Mutating a minibinder against 8-oxo-dGTP diphosphatase

Target, 8-oxo-dGTP diphosphatase from Pseudomonadota: MCQNSYKLIKLIYSRPILYQSHEIFGSKHIEVAVLVLINHQNRVLLTQRRCDVHLPDYWEFPGGKIESEETPKQALLREIQEELAYQPSQAQAWQKIDYQYPDFSVRLHIFKEHAEQPQVHSNEQQAMQWCAITELSNQQLPPANQGIVDALMQL

Starting binder, 64 residues: QSEEEEEAAYLLYKILKRMYKKGKLSEKEFARILEIMKKLNPKAFLYVVEADKYYNQFGDDDDQ

Predicted structure:
């Protein structure tokens, strides 16, 4: 398995036919609320997602799934309170970004809030950082979160 | 092209994760293959990591 697994990975990466033959038109869809929290120093809050032992940790904008009984704002308030002990009550809907994966889709509902000195506290043992907006391009953000950076740079 | 690479990496990851959950792939083998995927195409690997986060929000147990 070990030596043949490496050869298999290289073969699969070089052969798009496998992903075409497994293309699935699913009806699965998830919506997520995301917060762009900007402080008085024009820095945005990023949190580090702790993955399981097999996937690396990564930086992202904080947020979470919108449940079926919630508005996007309600989900934002719930998720940010759970993650950061913070109430982004002044956050305003700013952008929606759609992503299509082979077997599901996601819609990001992006809220933006300017707050002088927001008092955030990690409730889930995640690392936090305040990143200057001008330095966001230097962060290794996943593609959907990179889309938020692109939208910020258009301002 | 990079879109094709991202989707291929994602589909491979789903297959590997299913094999791991069913005990057909050891933890060491799974971790080694993921490290190879990360080294070969770091951008595609981040796509996979983010997609897996969202997918797990469905609570889907089809692999088991």
């Amino acid at each position: 398995m070990c030596q043949n697994s490496y050869k298999l990975i290289k073969l699969i990466y070089s052969r798009p036919i496998l992903y075409q033959s497994h293309e699935i038109f699913g009806s699965k869809h998830i919506e997520v609320a995301v917060l762009v929290l900007i402080n008085h120093q024009n820095r945005v809050l990023l949190t580090q997602r702790r993955c399981d032992v097999h996937l690396p940790d990564y930086w992202e904008f904080p947020g979470g799934k919108i449940e079926s009984e919630e508005t996007p704002k309600q989900a934002l308030l719930r998720e940010i309170q759970e993650e950061l002990a913070y109430q982004p009550s002044q956050a305003q809907a700013w952008q929606k970004i759609d992503y299509q994966y082979p077997d599901f889709s996601v819609r990001l509902h992006i809220f933006k809030e300017h707050a002088e000195q927001p008092q955030v506290h990690s409730n889930e043992q995640q690392a936090m950082q305040w990143c200057a907006i001008t330095e966001l391009s230097n962060q290794q953000l996943p593609p959907a979160n990179q889309g938020i950076v692109d939208a910020l740079m258009q301002l | 092209q990079s879109e094709e690479e991202e989707e291929a990496a994602y589909l491979l990851y789903k297959i590997l994760k299913r094999m791991y959950k069913k005990g057909k792939l050891s933890e060491k083998e799974f971790a080694r293959i993921l490290e190879i995927m990360k080294k070969l195409n770091p951008k595609a690997f981040l796509y996979v990591v983010e997609a897996d986060k969202y997918y797990n929000q469905f609570g889907d147990d089809d692999d088991q």

All structures and binding changes here were computed, and none was measured.

The first mutant was Y13W+E50M+F58E. In the starting binder, the initial reference, Y13 touched target L55, E50 lay along target P142 to A144 and hydrogen-bonded to A144 and N145, and F58 covered target K28, H29, I30 and F104. Predicted affinity decreased sharply, and no reliable complex emerged. Lost hydrogen bonds or a charge beside nonpolar groups may have contributed, but the mutations could not be separated.

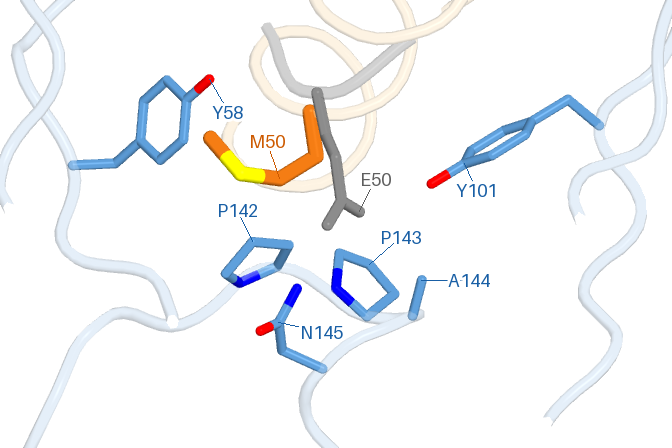
E50M near target P142, A144 and N145, with the old side chain gray, the new one orange and target residues blue. In every panel, a dashed line is a polar contact in that particular model; the text goes by what most predictions agree on, which may be fewer bonds.

In L11T+I33F+F45W, the original side chains had met target Y19 and P102 (L11), I9 (I33), and L55 and P56 (F45). This mutant came out behind in the prediction. T11 shifted to target L18 and F33 to target S5, while W45 kept its partners. The shorter, polar threonine may have covered the target less well, though it was not tested alone.

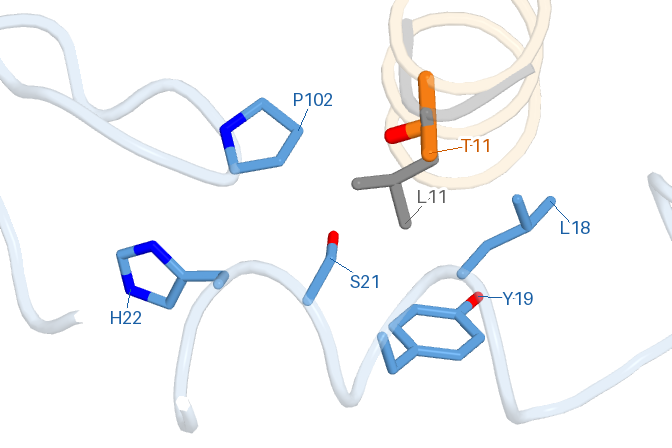
L11T with target L18, Y19 and P102.

A51I enlarged a helix 3 alanine that sat against target Y101. It was computed to be highly unfavorable, and the binder's placement became uncertain. A methyl group lets a helix approach an aromatic ring closely, and isoleucine probably needed more room than there was.

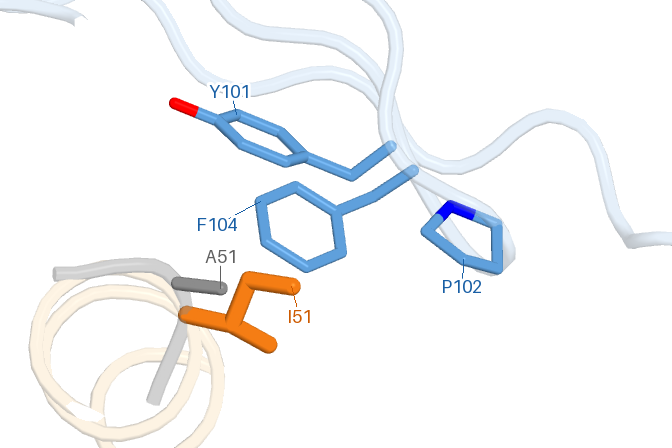
A51I beside target Y101 and F104.

Y10L+F58L replaced two aromatics. Binder Y10 had rested on target P102 and D103, hydrogen-bonding to the latter, and F58 on the patch around target I30 and F104. The modelled interaction got much weaker, with no dependable binding geometry. Leucine cannot make tyrosine's side-chain hydrogen bond, but this pair alone could not show which mutation mattered.

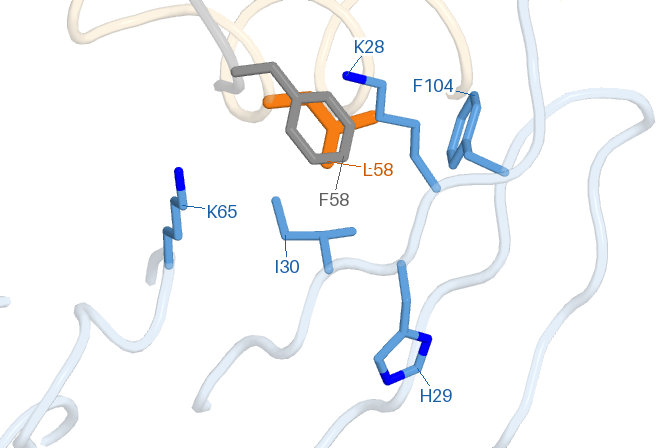
F58L among target K28, H29, I30 and F104.

E27Y altered a helix 2 glutamate that touched target H54. It was predicted to diminish binding. The tyrosine still reached H54, and binder I36 picked up target M1, but binder Y20 lost H54. The bulkier ring may have disturbed the arrangement around the histidine.

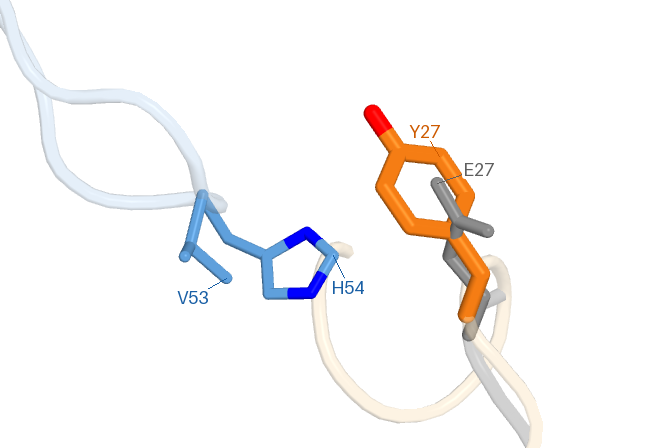
E27Y next to target V53 and H54.

K14R+L46I changed a lysine that formed a salt bridge with target D103 and a leucine lying on target P142. The pair fell far behind in the prediction. R14 kept the bridge and I46 touched target Q140 and P142, while binder E50 traded a hydrogen bond to target N145 for one to Y101. These modest shifts did not explain so large a drop.

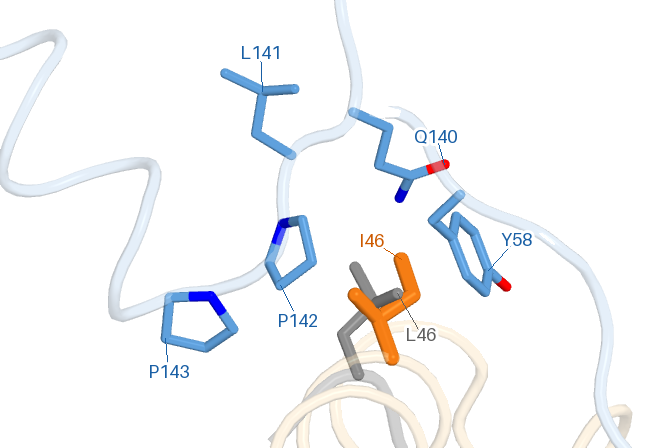
L46I with target Y58, Q140 and P142.

For E7I+E29S+M37A, binder E7 had contacted target Y19 and P102, M37 had contacted target Y13, and E29 had no steady partner. Predicted affinity was essentially unchanged, and the reference was kept. I7 held the same partners, whereas A37 and binder L40 both let go of target Y13. That contact was probably dispensable, unless gains elsewhere offset it.

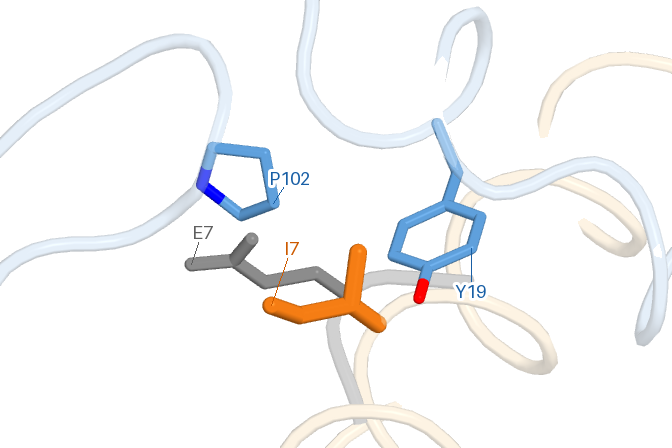
E7I against target Y19 and P102.

E27Y+I33V paired the tyrosine substitution beside target H54 with a shortening of the residue on target I9. The combination was computed to be unfavorable. Y27 touched target V53 and H54, V33 had no lasting contact, and binder Y20 again left H54. Since E27Y alone had done similarly, the valine was not needed to explain the result.

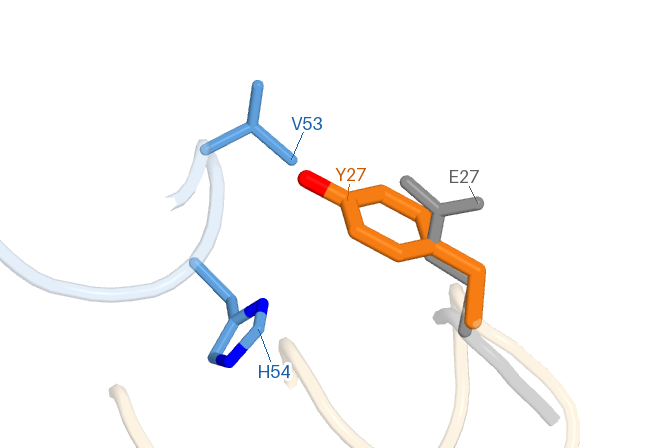
E27Y with target V53 and H54.

A51L put leucine in place of the alanine facing target Y101. Predicted affinity dropped steeply, and the model could not settle on a complex. Leucine suits helices and lacks isoleucine's branch next to the backbone, so size was the likelier problem for both.

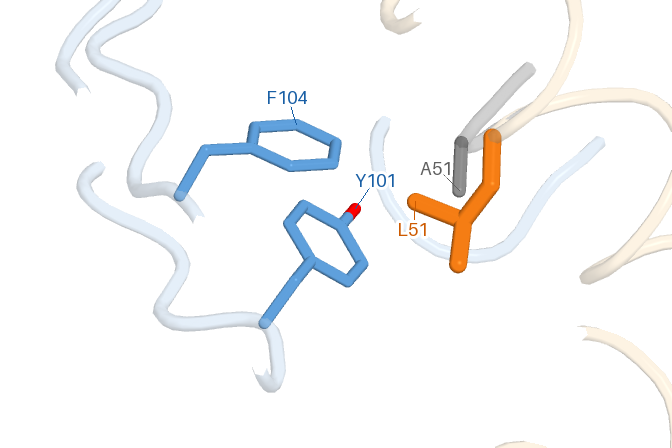
A51L near target Y101 and F104.

F58L was then made alone, at the ring covering target K28, H29, I30 and F104. It was predicted to boost binding and became the reference. L58 retained K28, I30 and F104, and binder Y55 gained target D103. A smaller hydrophobic side chain may have let this end of helix 3 seat better. The result also implicated Y10L in the earlier double mutant.

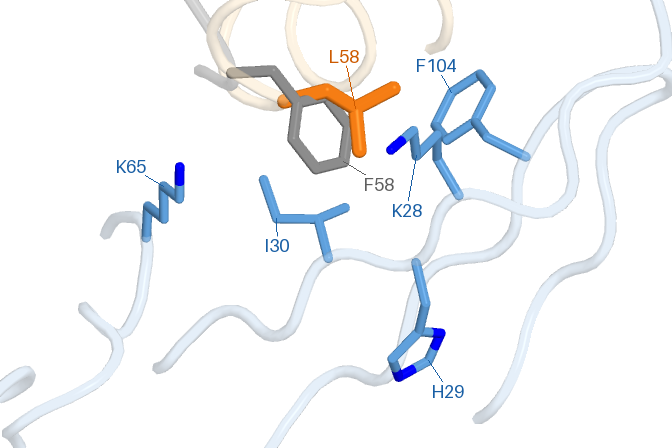
F58L with target K28, I30 and F104.

In E6L+Y47L, binder E6 had only grazed target P143, while Y47 had leaned on target Y101 and P143. The modelled interaction weakened greatly, leaving no trustworthy pose. Removing a ring that spanned a tyrosine and a proline seemed the likelier cause, although neither mutation was isolated.

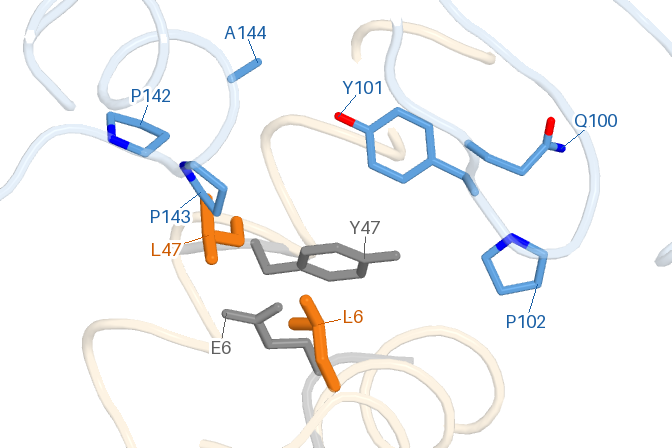
Y47L and E6L, overlaid on the reference pose, near target Y101 and P143.

L46I by itself changed a leucine that now just brushed target Y58, Q140, P142 and P143. It came out far behind in the prediction. I46 rested on P142, and binder E50 gained a hydrogen bond to target Y101, so the contacts offered no explanation. Branching near the backbone may have fitted poorly with the neighboring residues then present.

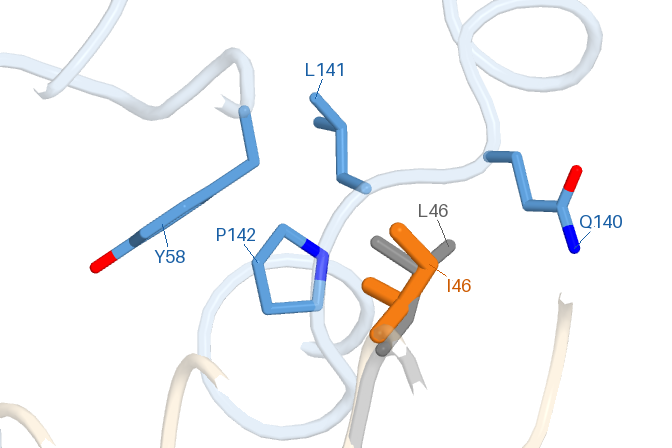
L46I beside target Y58, Q140 and P142.

A8M+L11F+Y54R changed binder A8, on target I9 and Y13, binder L11, on target P102, and binder Y54, nestled among target V32, Y101, F104, V106 and L108. It was computed to be strongly unfavorable, and no credible docking remained. Arginine's charge would be costly in that hydrophobic pocket, though the two enlargements could also have interfered.

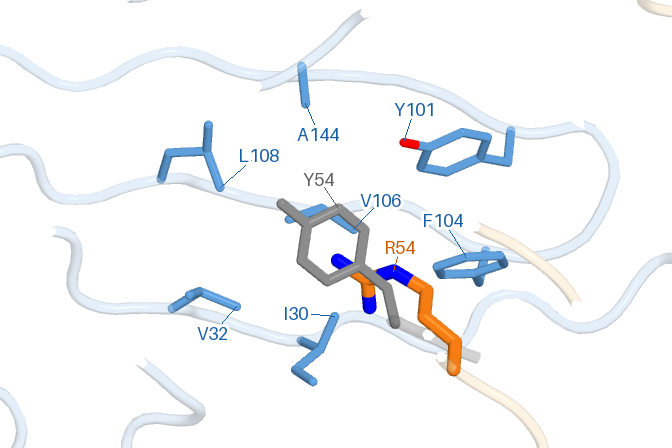
Y54R, overlaid on the reference pose, among target V32, Y101, F104, V106 and L108.

F30T removed a helix 2 ring that lay against target H54. Predicted affinity decreased. Threonine still touched the histidine, but presumably offered it less surface than phenylalanine had.

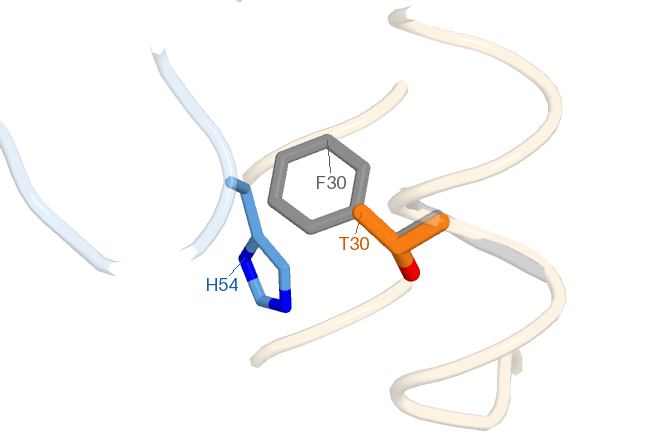
F30T at target H54, with the earlier binder overlaid on the new pose.

A9V+L46A changed two lightly engaged residues, binder A9 near target I9 and binder L46 near target Y58, Q140, P142 and P143. The modelled interaction got weaker. V9 found no steady partner, and A46 only skimmed the two prolines. Alanine may have left this spot underfilled, but the valine could have shared the cost.

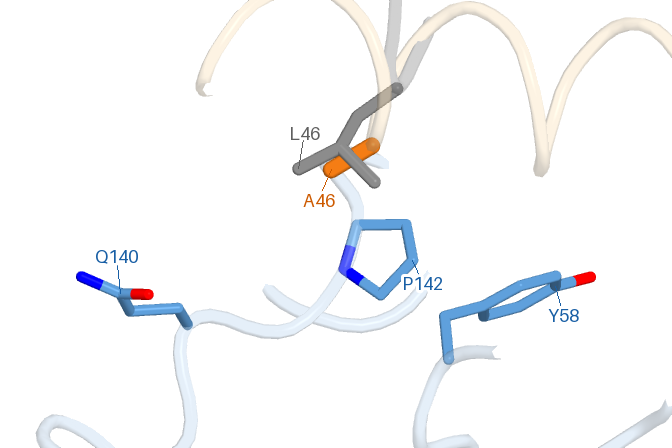
L46A with target Y58, Q140 and P142.

In A31S+L46I+V49A, binder A31 had lacked a steady contact, L46 had sat loosely near target Y58 and P142, and V49 had pressed on target L55, P56 and Y58. The mutant came out ahead in the prediction and became the reference. I46 now fitted against P56, Y58 and P142, and A49 kept P56 and Y58. S31 lightly touched target H54, and binder K38 gained a hydrogen bond to that residue's backbone. Trimming position 49, a helical turn from 46, plausibly made room for an isoleucine that had been costly alone, although A31S may also have helped.

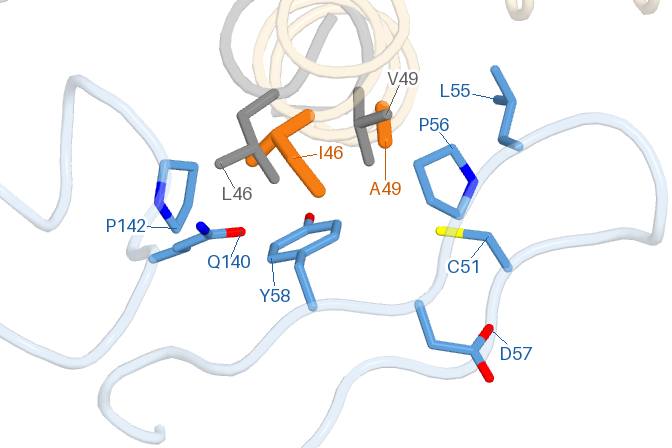
L46I and V49A against target P56, Y58 and P142.

K38H replaced the lysine bonded to the backbone of target H54. It was predicted to diminish binding severely, and the complex was no longer well defined. Histidine is shorter and mostly uncharged, so it probably could not reproduce that bond.

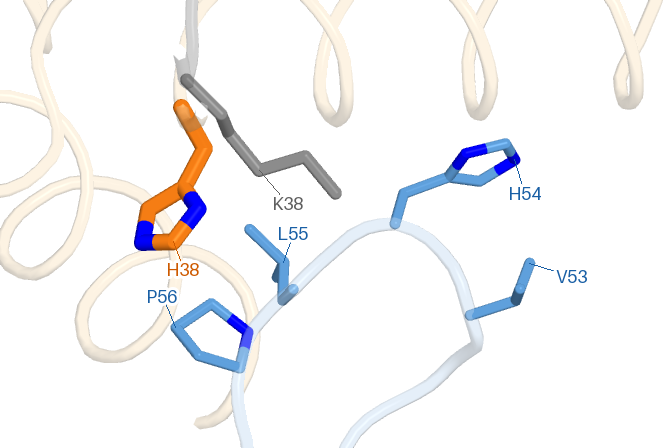
K38H, overlaid on the reference pose, near target H54 and L55.

E50S+L58S shortened two helix 3 residues. E50 had hydrogen-bonded to target Y101, N145 and the A144 backbone, and L58 had covered target K28, H29, I30 and F104. Predicted affinity decreased by a wide margin. S50 touched target Y58 and P142 without those bonds, S58 merely grazed target K65, and binder I46 lost target P56 and P142. Serine likely lacked the reach for one site and the nonpolar surface for the other.

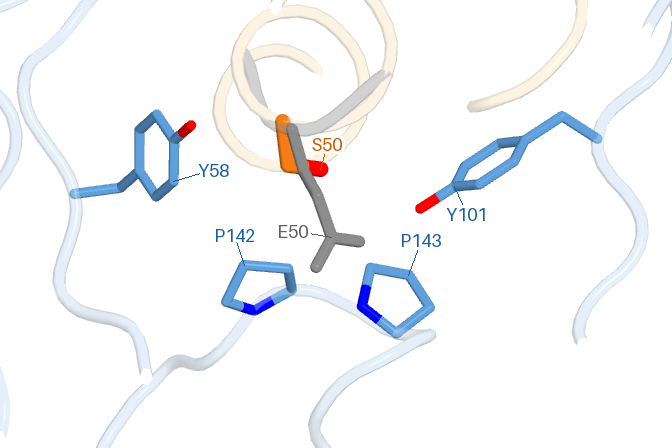
E50S near target Y58, Y101 and P142, with the earlier binder overlaid on the new pose.

E50Q+Q57M changed the same glutamate, bonded to target Y101, A144 and N145, and a glutamine that touched target I30 and bonded through its backbone to target K65. The pair was computed to be favorable and became the reference. Q50 lay on target Y58 and P142 and hydrogen-bonded to target E60 and N145. M57 kept the backbone bond and rested on both I30 and K65. A neutral amide can donate a hydrogen bond to E60, which glutamate would repel, and methionine suits the nonpolar I30. Either or both could have supplied the gain.

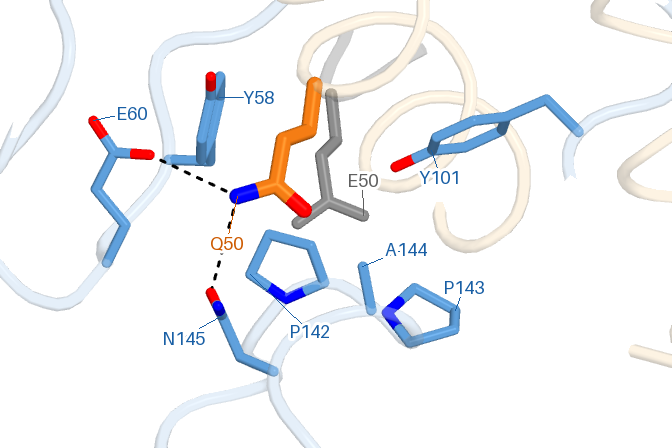
E50Q among target Y58, E60, P142 and N145.

That mutant was the best overall and far ahead of the start in predicted binding, carrying A31S+L46I+V49A+E50Q+Q57M+F58L: QSEEEEEAAYLLYKILKRMYKKGKLSEKEFSRILEIMKKLNPKAFIYVAQADKYYNMLGDDDDQ

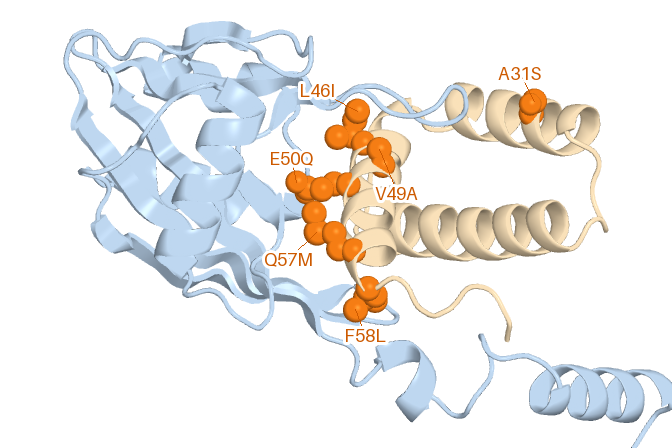
The final complex, with the target pale blue, the binder pale orange and side chains that differ from the start as orange spheres.

The predictions favored an interface centered on binder helix 3. Its Y54 sat among target I30, V32, Y101, F104 and V106, and its Y47 spanned target Y99, Y101 and P143, and mutants that replaced either ring fared badly. Position 51 needed to stay small against target Y101, and leucine suited position 58 better than phenylalanine. Isoleucine at 46 was favored only alongside A49 and S31. A long, neutral hydrogen-bonding side chain at 50, reaching target E60 and N145, was favored together with methionine at 57, and binder K53 also paired with target E60.

On the flanks, the predictions favored retaining binder Y10 at target P102 and D103, with K14 bridging to D103. Target H54 was held by the ring of binder F30 and by hydrogen bonds from binder E27, S31 and K38. The changes to avoid were bulk at binder position 51, tyrosine at 27, threonine at 30, histidine at 38 and isoleucine at 46 on its own. Less certainly, because they came in combinations, the predictions also disfavored charge at 54, serine at 50, and charged or small polar side chains at 58.